Interviewer: The target is a bacterial hydrogenase maturation protease, with this sequence: MKIYVFGNPLVPEDSLPLKYLSELERVFPDINFITVDPNENFPPQGEHNLIILDTVQGIEKPVLLNLSDFESHKKTPVSPHDYDLLFHLLLLKKLGKINTAKIIGIPQYNNESILKEVRQLIINLLRV

The starting design is an 80-residue minibinder: ISQENKDLLLELIGMIRYYKKRSTKKSWFIDLKRKLIKAAGAAKTDKAFLEVLLKYTQKLRKFVAENAPNENLYSSDDDN

Co-folded model of the target and the binder:
Amino acid sequence: MKIYVFGNPLVPEDSLPLKYLSELERVFPDINFITVDPNENFPPQGEHNLIILDTVQGIEKPVLLNLSDFESHKKTPVSPHDYDLLFHLLLLKKLGKINTAKIIGIPQYNNESILKEVRQLIINLLRV
Amino acid sequence: ISQENKDLLLELIGMIRYYKKRSTKKSWFIDLKRKLIKAAGAAKTDKAFLEVLLKYTQKLRKFVAENAPNENLYSSDDDN
């Protein structure tokens, strides 16, 4: 399983996925956590089913966002920042470049339960 | 060109406007929008139209990512 980790260490409110990375790698040694460079092409060629770890504004707890929910409703509880990613992924799907995409959304603040809930969301994805 | 794909163009224009409103580099966004509309208007198939939208979405997201550390480009929903 690959999980693409978004984040900008120069933008504090967008850095939590990167801060969790070492603990997530320790707990899930068989998952390939790949940090995304915003200056490189995303997704890599040949990746049709994407799992993304990213900060989502306006949430209080980690959530799993599906591209299919964005397609059918466009009513997602996401900020303009996250909307741009979903819009980009939608275009890729409409052009046949990807099949599925899921975003593990992290709130912009850290407390003891956030990392635990992120781990549980990942465990649930492994059981599919 | 289907209406669904025309609506996606309008959404992309709205995304460009959102960032232009928050950026000091307004001329870049104005130029991006002009080029987008010209390229989209030249597309003769829905596939070509979507490829134009993809190209300009990638340009927008790259520029925003490069400039986010220096500007407040990722503010929450519009301040109402």

Where do the two meet?

Designer: Mainly along a helical stretch of the target, from P80 to L95. On binder helix 1, L8, E11, L12 and M15 gather around the target's F87, while E4 forms a salt bridge with the target's K94. Binder helix 3 lays L50, L53 and L54 against a hydrophobic patch made by the target's L91, L92 and L95. Farther along, binder R61 meets the target's D84, L85 and H88.

The structures and the changes in binding are computed rather than measured, with each outcome reflecting how a structure prediction model rates that variant's interface.

Interviewer: The first round combines L8->P in binder helix 1 with L54->F in helix 3. What happens?

Designer: Predicted binding is sharply reduced, and the starting design remains the current lead. Binder L8 originally rests against the target's F87 and K94, and L54 against the target's L92, L95 and K97. The variant cannot be placed reliably, so its contacts are unknown. Proline may disrupt the helix, or phenylalanine may crowd the patch, but this round cannot separate them.

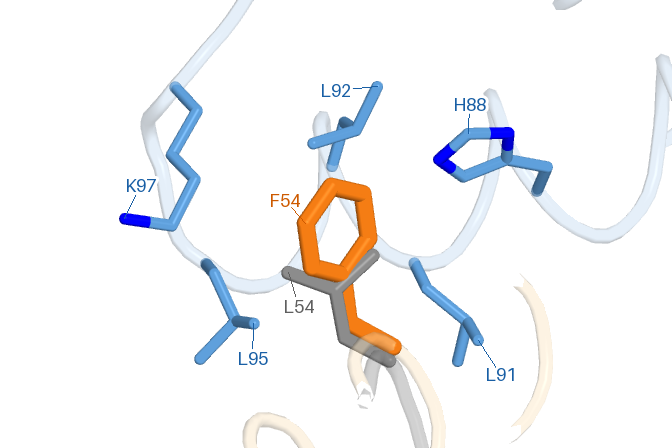
Binder L54->F, overlaid on the earlier pose near target L91, L92, L95 and K97, with the old side chain gray, the new one orange and target residues blue. Throughout, dashed lines are the polar contacts of just the one model drawn; a bond that most other predictions lack is treated as absent in the text.

Interviewer: What about Y74->Q, in the binder loop after helix 3?

Designer: Predicted binding is essentially unchanged. Tyrosine lies against the target's H81, whereas glutamine finds no lasting partner. That suggests the ring's contact is worth little in this design. The substitution is not kept.

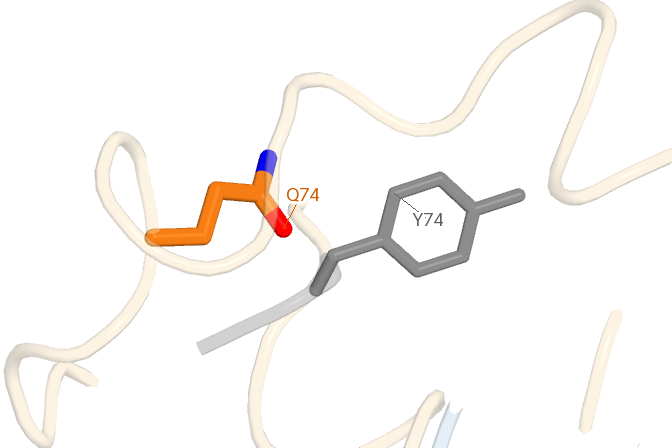
Binder Y74->Q, with the old binder overlaid on the new pose and no target residue near enough to draw.

Interviewer: And A65->Y, on binder helix 3?

Designer: Predicted binding is improved, and this becomes the current lead. Alanine only grazes the target's N8 and P38. Tyrosine settles against both and has a backbone hydrogen bond with N8, while binder P69 gains contact with the target's V11. The larger side chain probably fills a gap between the helix and these target loops.

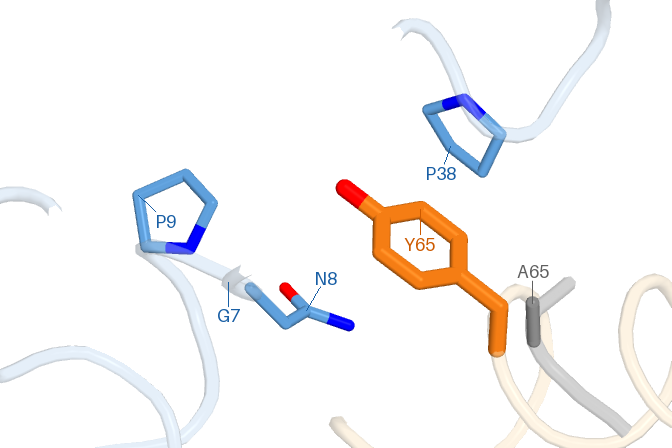
Binder A65->Y beside target G7, N8, P9 and P38.

Interviewer: Back on binder helix 1, how does L8->M fare?

Designer: It leaves predicted binding about unchanged, so leucine stays. Methionine retains the contacts with the target's F87 and K94 and also reaches its L90 and L91. Touching more residues need not help, perhaps because holding a flexible side chain still has a cost.

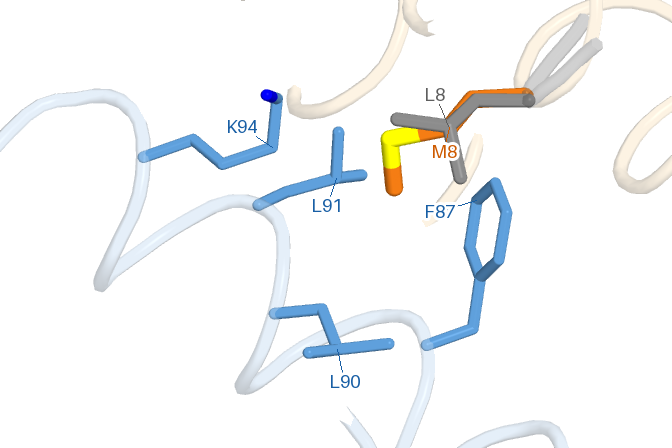
Binder L8->M among target F87, L90, L91 and K94.

Interviewer: What does S76->T do in the binder loop?

Designer: Predicted binding is much the same. Serine and threonine each just brush the target's Q57, so the added methyl group seems to have little to work with. The current lead keeps serine.

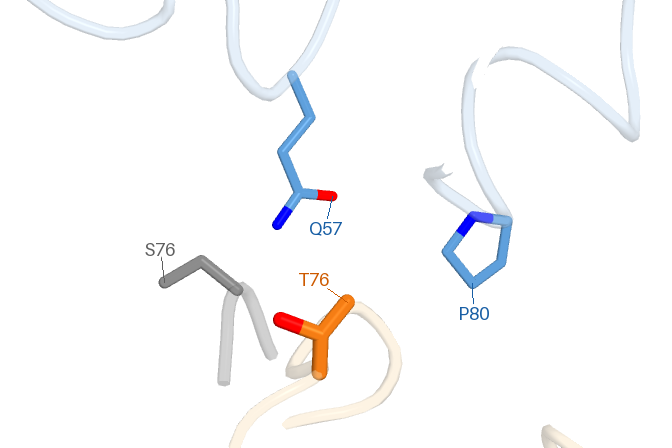
Binder S76->T near target Q57 and P80, with the old binder overlaid on the new pose.

Interviewer: Next come Q58->R and K62->R together, on binder helix 3. What is the result?

Designer: The pair improves predicted binding, and both are carried forward. Binder Q58 only skims the target's N41 and H88, and K62 the target's P38 and N39. Now R58 lies against target N41 and hydrogen bonds to the backbone of target F42. In this prediction, R62 hydrogen bonds to the target's N41 and the backbone of its P38. Arginine's reach and its broad hydrogen-donating tip plausibly suit this loop's oxygen atoms, though neither substitution can take the credit alone.

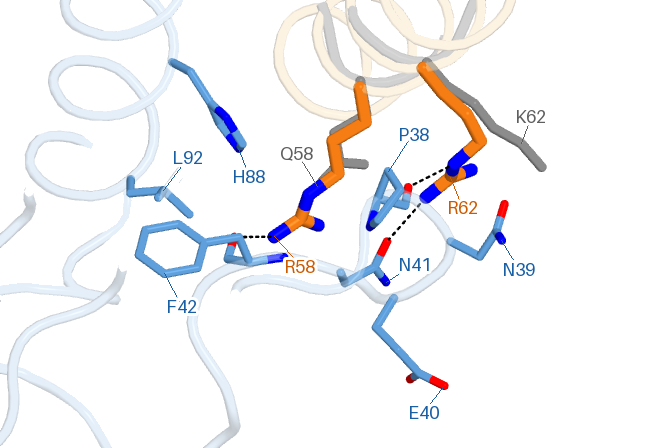
Binder Q58->R and K62->R beside the target loop from P38 to F42.

Interviewer: Binder Y74->Q comes up again, now on this background. How does it go?

Designer: Predicted binding is improved, so Q74 joins Y65, R58 and R62 in the current lead. Here the tyrosine contacts the target's V11, D14 and H81 and has a backbone hydrogen bond with its Q57. Glutamine gives these up for a backbone hydrogen bond with target Q108. The contacts alone don't explain the gain, although the loop may sit more comfortably. The same substitution is neutral on the starting design, so its value appears to depend on the surrounding sequence.

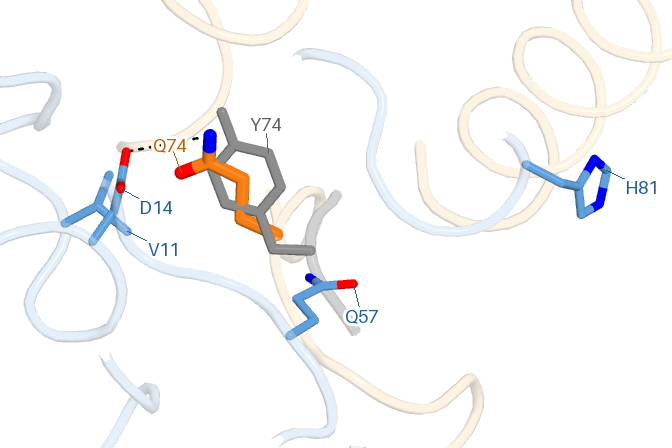
Binder Y74->Q near target V11, D14, Q57 and H81.

Interviewer: What happens with M15->L, on binder helix 1?

Designer: Predicted binding is reduced, and methionine stays. Both side chains contact the target's D84 and F87, and leucine adds its Y83. Binder E11 even gains a hydrogen bond to target Y83, and binder Y18 a contact with target P80. No lost contact accounts for the result. Possibly the slender methionine fits this surface better than a branched leucine.

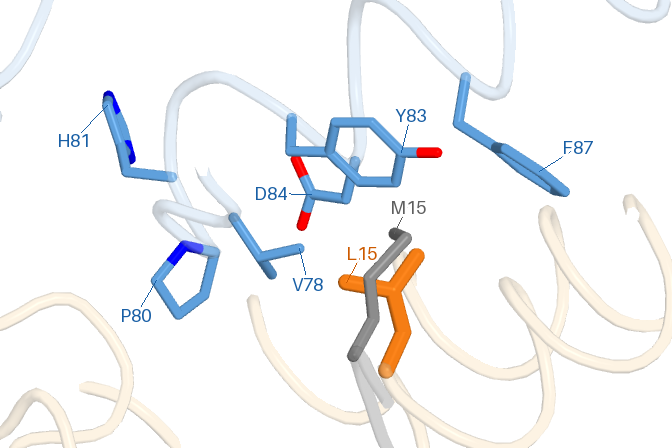
Binder M15->L near target P80, Y83, D84 and F87.

Interviewer: One turn earlier on that helix, E11->K reverses a charge. With what effect?

Designer: It reduces predicted binding and is dropped. Either residue leans on the target's F87, but contacts shift elsewhere. Binder Y18 and Y19 gain packing against target P80 and D84, respectively. Meanwhile binder R61 loses the salt bridge it has with target D84 in the current lead, and binder R62 loses its hydrogen bond to target N41. Those polar links may matter more than the added packing.

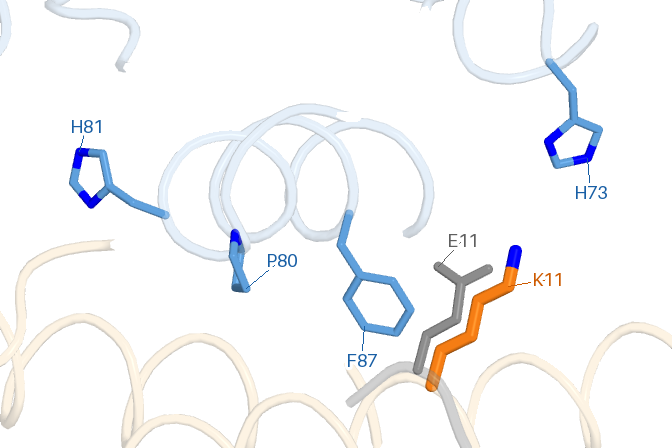
Binder E11->K with target H73, P80, H81 and F87.

Interviewer: How about A68->K, near the end of binder helix 3?

Designer: Predicted binding is effectively unchanged. Alanine hardly reaches the target's N8 and V11, while lysine lies along V11 and forms a salt bridge with target D14. A salt bridge at an interface's edge may only just repay the cost of displacing water. Alanine stays.

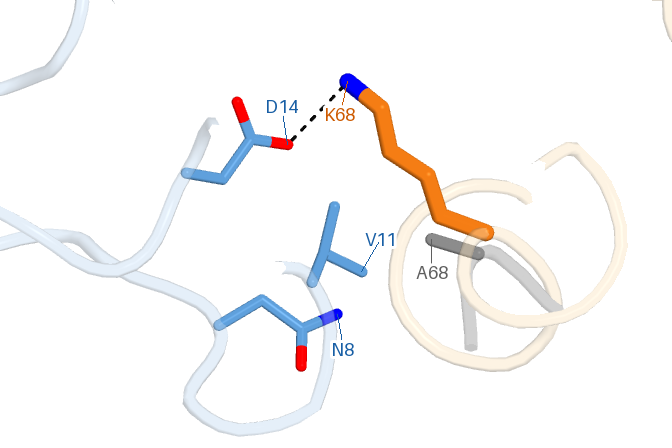
Binder A68->K near target N8, V11 and D14.

Interviewer: And A42->K, on binder helix 2?

Designer: That too leaves predicted binding about unchanged, and it isn't kept. Neither residue makes a consistent contact with the target, which probably explains the tolerance.

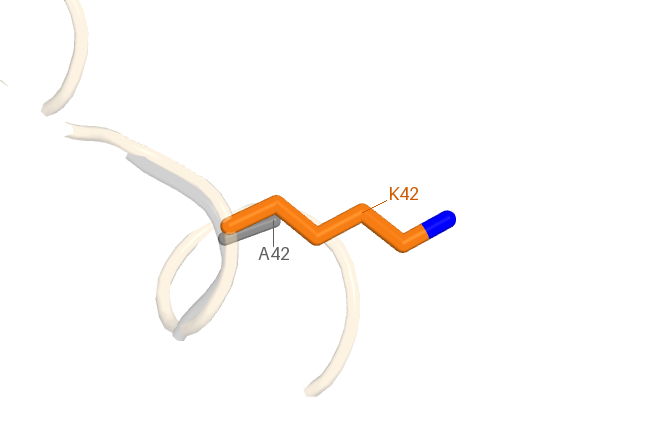
Binder A42->K, with no target residue close enough to draw.

Interviewer: What if G41->K on binder helix 2 accompanies A68->K?

Designer: There is no real change in predicted binding, so the current lead stands. Binder position 41 has no stable target partner before or after. K68 replaces alanine's faint contacts with packing against the target's L10 and V11, but its salt bridge does not recur. Binder R62 also loses its hydrogen bond to target N41, so losing that bond does not always bring a net penalty.

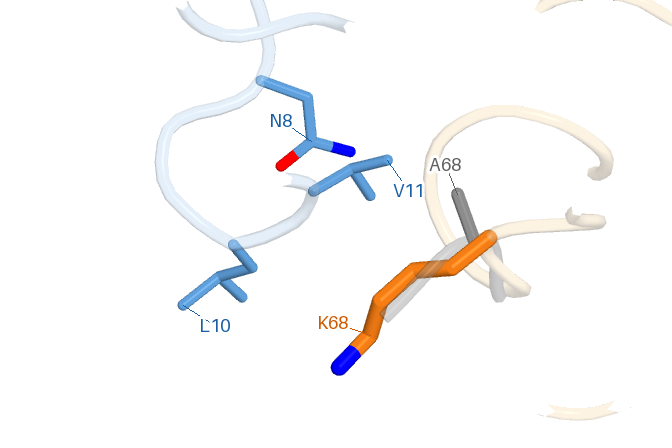
Binder A68->K near target N8, L10 and V11.

Interviewer: The next round pairs Y65->H on binder helix 3 with Q74->A in the loop. What follows?

Designer: Predicted binding is reduced, and neither is adopted. Histidine preserves tyrosine's contacts with the target's N8 and P38, including the backbone hydrogen bond. With alanine at binder position 74, the backbone bond there moves from target Q108 to Q57. Elsewhere, binder R61 loses its salt bridge to target D84, and binder R62 its bond to target N41. Helix 3 may be sitting differently, but either substitution could be responsible.

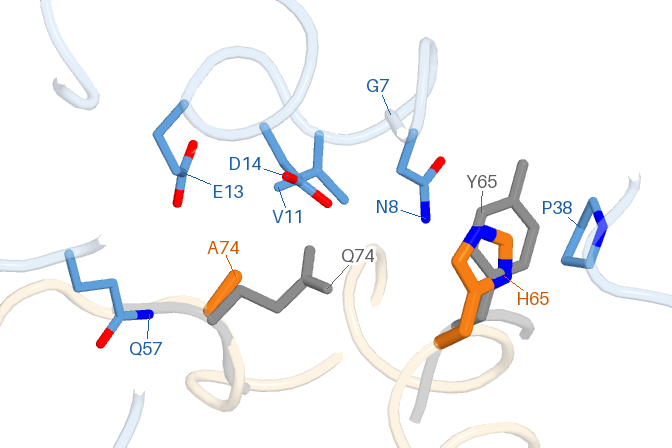
Binder Y65->H and Q74->A with target residues including N8, V11, P38 and Q57.

Interviewer: What about M15->L together with P69->Y, at the end of binder helix 3?

Designer: This pair reduces predicted binding and is set aside. Leucine keeps methionine's contacts with the target's D84 and F87. Proline touches the target's L10 and V11, but tyrosine retains only L10. Since M15->L is unfavorable alone, the tyrosine's own effect is unclear.

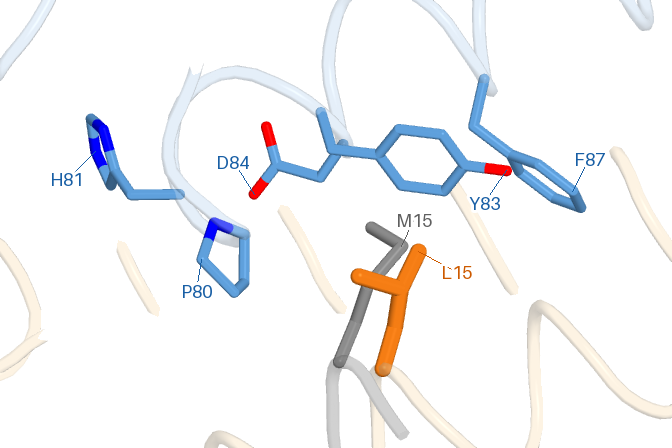
Binder M15->L beside target Y83, D84 and F87.

Interviewer: How does R62->M fare on binder helix 3?

Designer: Predicted binding is reduced, so arginine stays. Methionine rests against the target's N39 but cannot replace the hydrogen bond to its N41. Binder R61 also loses its salt bridge with target D84, although binder Y19 gains packing there. A long side chain alone seems insufficient beside this polar loop.

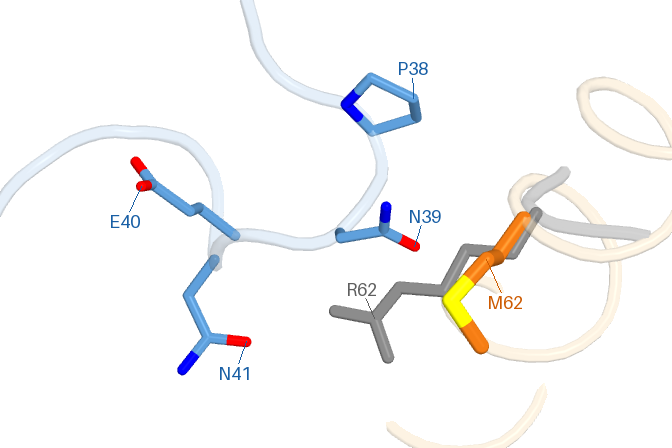
Binder R62->M beside target P38, N39, E40 and N41.

Interviewer: And the binder substitutions M15->L and A68->K in combination?

Designer: Together they reduce predicted binding, and the current lead holds. Leucine adds target Y83 to methionine's contacts, lysine meets target V11 more fully than alanine does, and binder Y18 reaches target P80. Those gains don't explain the decline. The single substitutions point to leucine as the likely cause, with lysine offering no rescue.

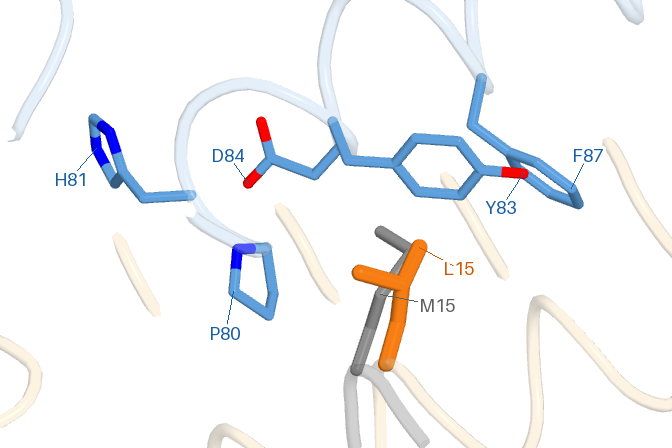
Binder M15->L with target P80, H81, Y83, D84 and F87.

Interviewer: What comes of putting E11->K and M15->L together on binder helix 1?

Designer: Predicted binding is reduced, as with each alone, and neither is kept. Binder position 11 still touches the target's F87. Position 15 also keeps F87 but trades target D84 for Y83, and binder Y18 gains target P80. Neither substitution appears to compensate for the other.

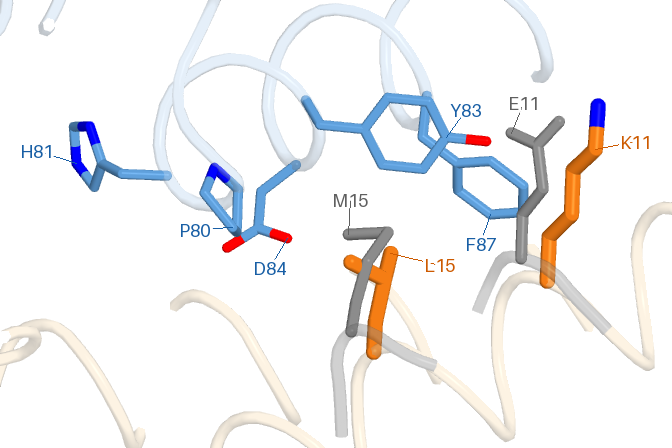
Binder E11->K and M15->L near target P80, Y83, D84 and F87.

Interviewer: What does R62->E do on binder helix 3?

Designer: Predicted binding is greatly reduced, and arginine is retained. Glutamate loses the hydrogen bond to target N41 and makes only glancing contact with target N39. Binder R58 no longer lies against N41, and binder R61 loses its salt bridge to target D84. New contacts from binder E11 and M15 to target Y83, and from binder Y18 to target P80, don't make up for this. Glutamate cannot donate arginine's hydrogen bonds, and the target's nearby E40 may repel it, which could explain a larger penalty than methionine's.

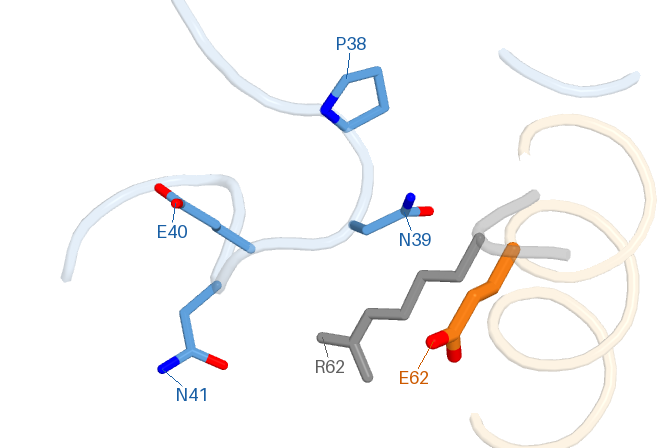
Binder R62->E beside target P38, N39, E40 and N41.

Interviewer: And Q74->K, in the binder loop?

Designer: Predicted binding is roughly unchanged, so glutamine stays. The backbone hydrogen bond with target Q108 gives way to a contact between lysine and target E13. That particular bond therefore seems replaceable.

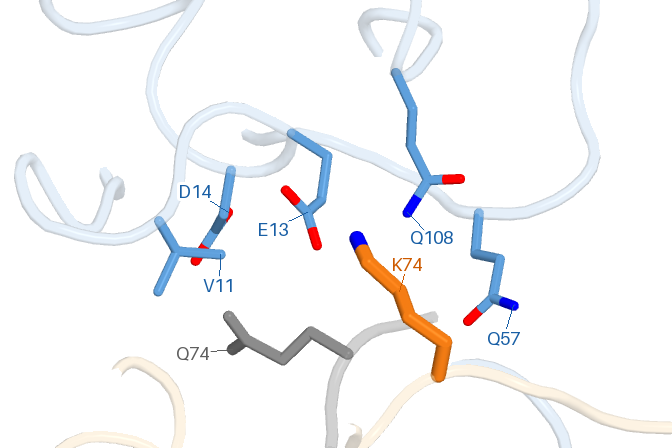
Binder Q74->K near target E13, D14, Q57 and Q108.

Interviewer: Which design comes out best overall?

Designer: The one carrying Q58->R, K62->R, A65->Y and Y74->Q. Its predicted binding is greatly improved over the start, and its interface is modelled with confidence. Its sequence is: ISQENKDLLLELIGMIRYYKKRSTKKSWFIDLKRKLIKAAGAAKTDKAFLEVLLKYTRKLRRFVYENAPNENLQSSDDDN

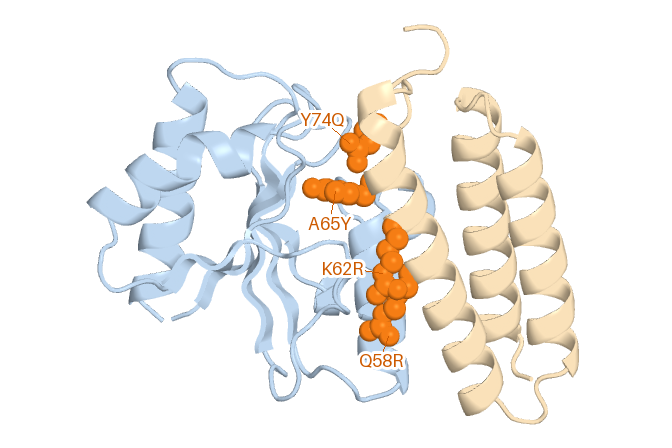
The whole final complex, with the target pale blue, the binder pale orange and the side chains that differ from the start as orange spheres.

Interviewer: So what does this target want from a binder?

Designer: The predictions favor a hydrophobic center with polar links around it. Binder L8, L12 and M15 cover the target's F87, while binder L50, L53 and L54 cover its leucine patch. Around them, binder E4, E51 and R61 form salt bridges with target K94, K97 and D84, respectively. Most of these positions are never varied, so their importance is inferred from the modelled structure.

The gains come from beyond that center. The predictions favor arginines at binder positions 58 and 62, hydrogen bonding to the target loop around N41, and tyrosine at 65, against target N8 and P38. With those in place, a flexible polar residue, glutamine or lysine, is preferred to tyrosine at binder position 74.

They disfavor leucine at binder position 15, lysine at 11, and methionine or especially glutamate at 62, as well as the pairing of proline at 8 with phenylalanine at 54. Extra contacts alone are a poor guide: methionine at 8 and lysine at 68 each touch more of the target, yet leave predicted binding about where it was.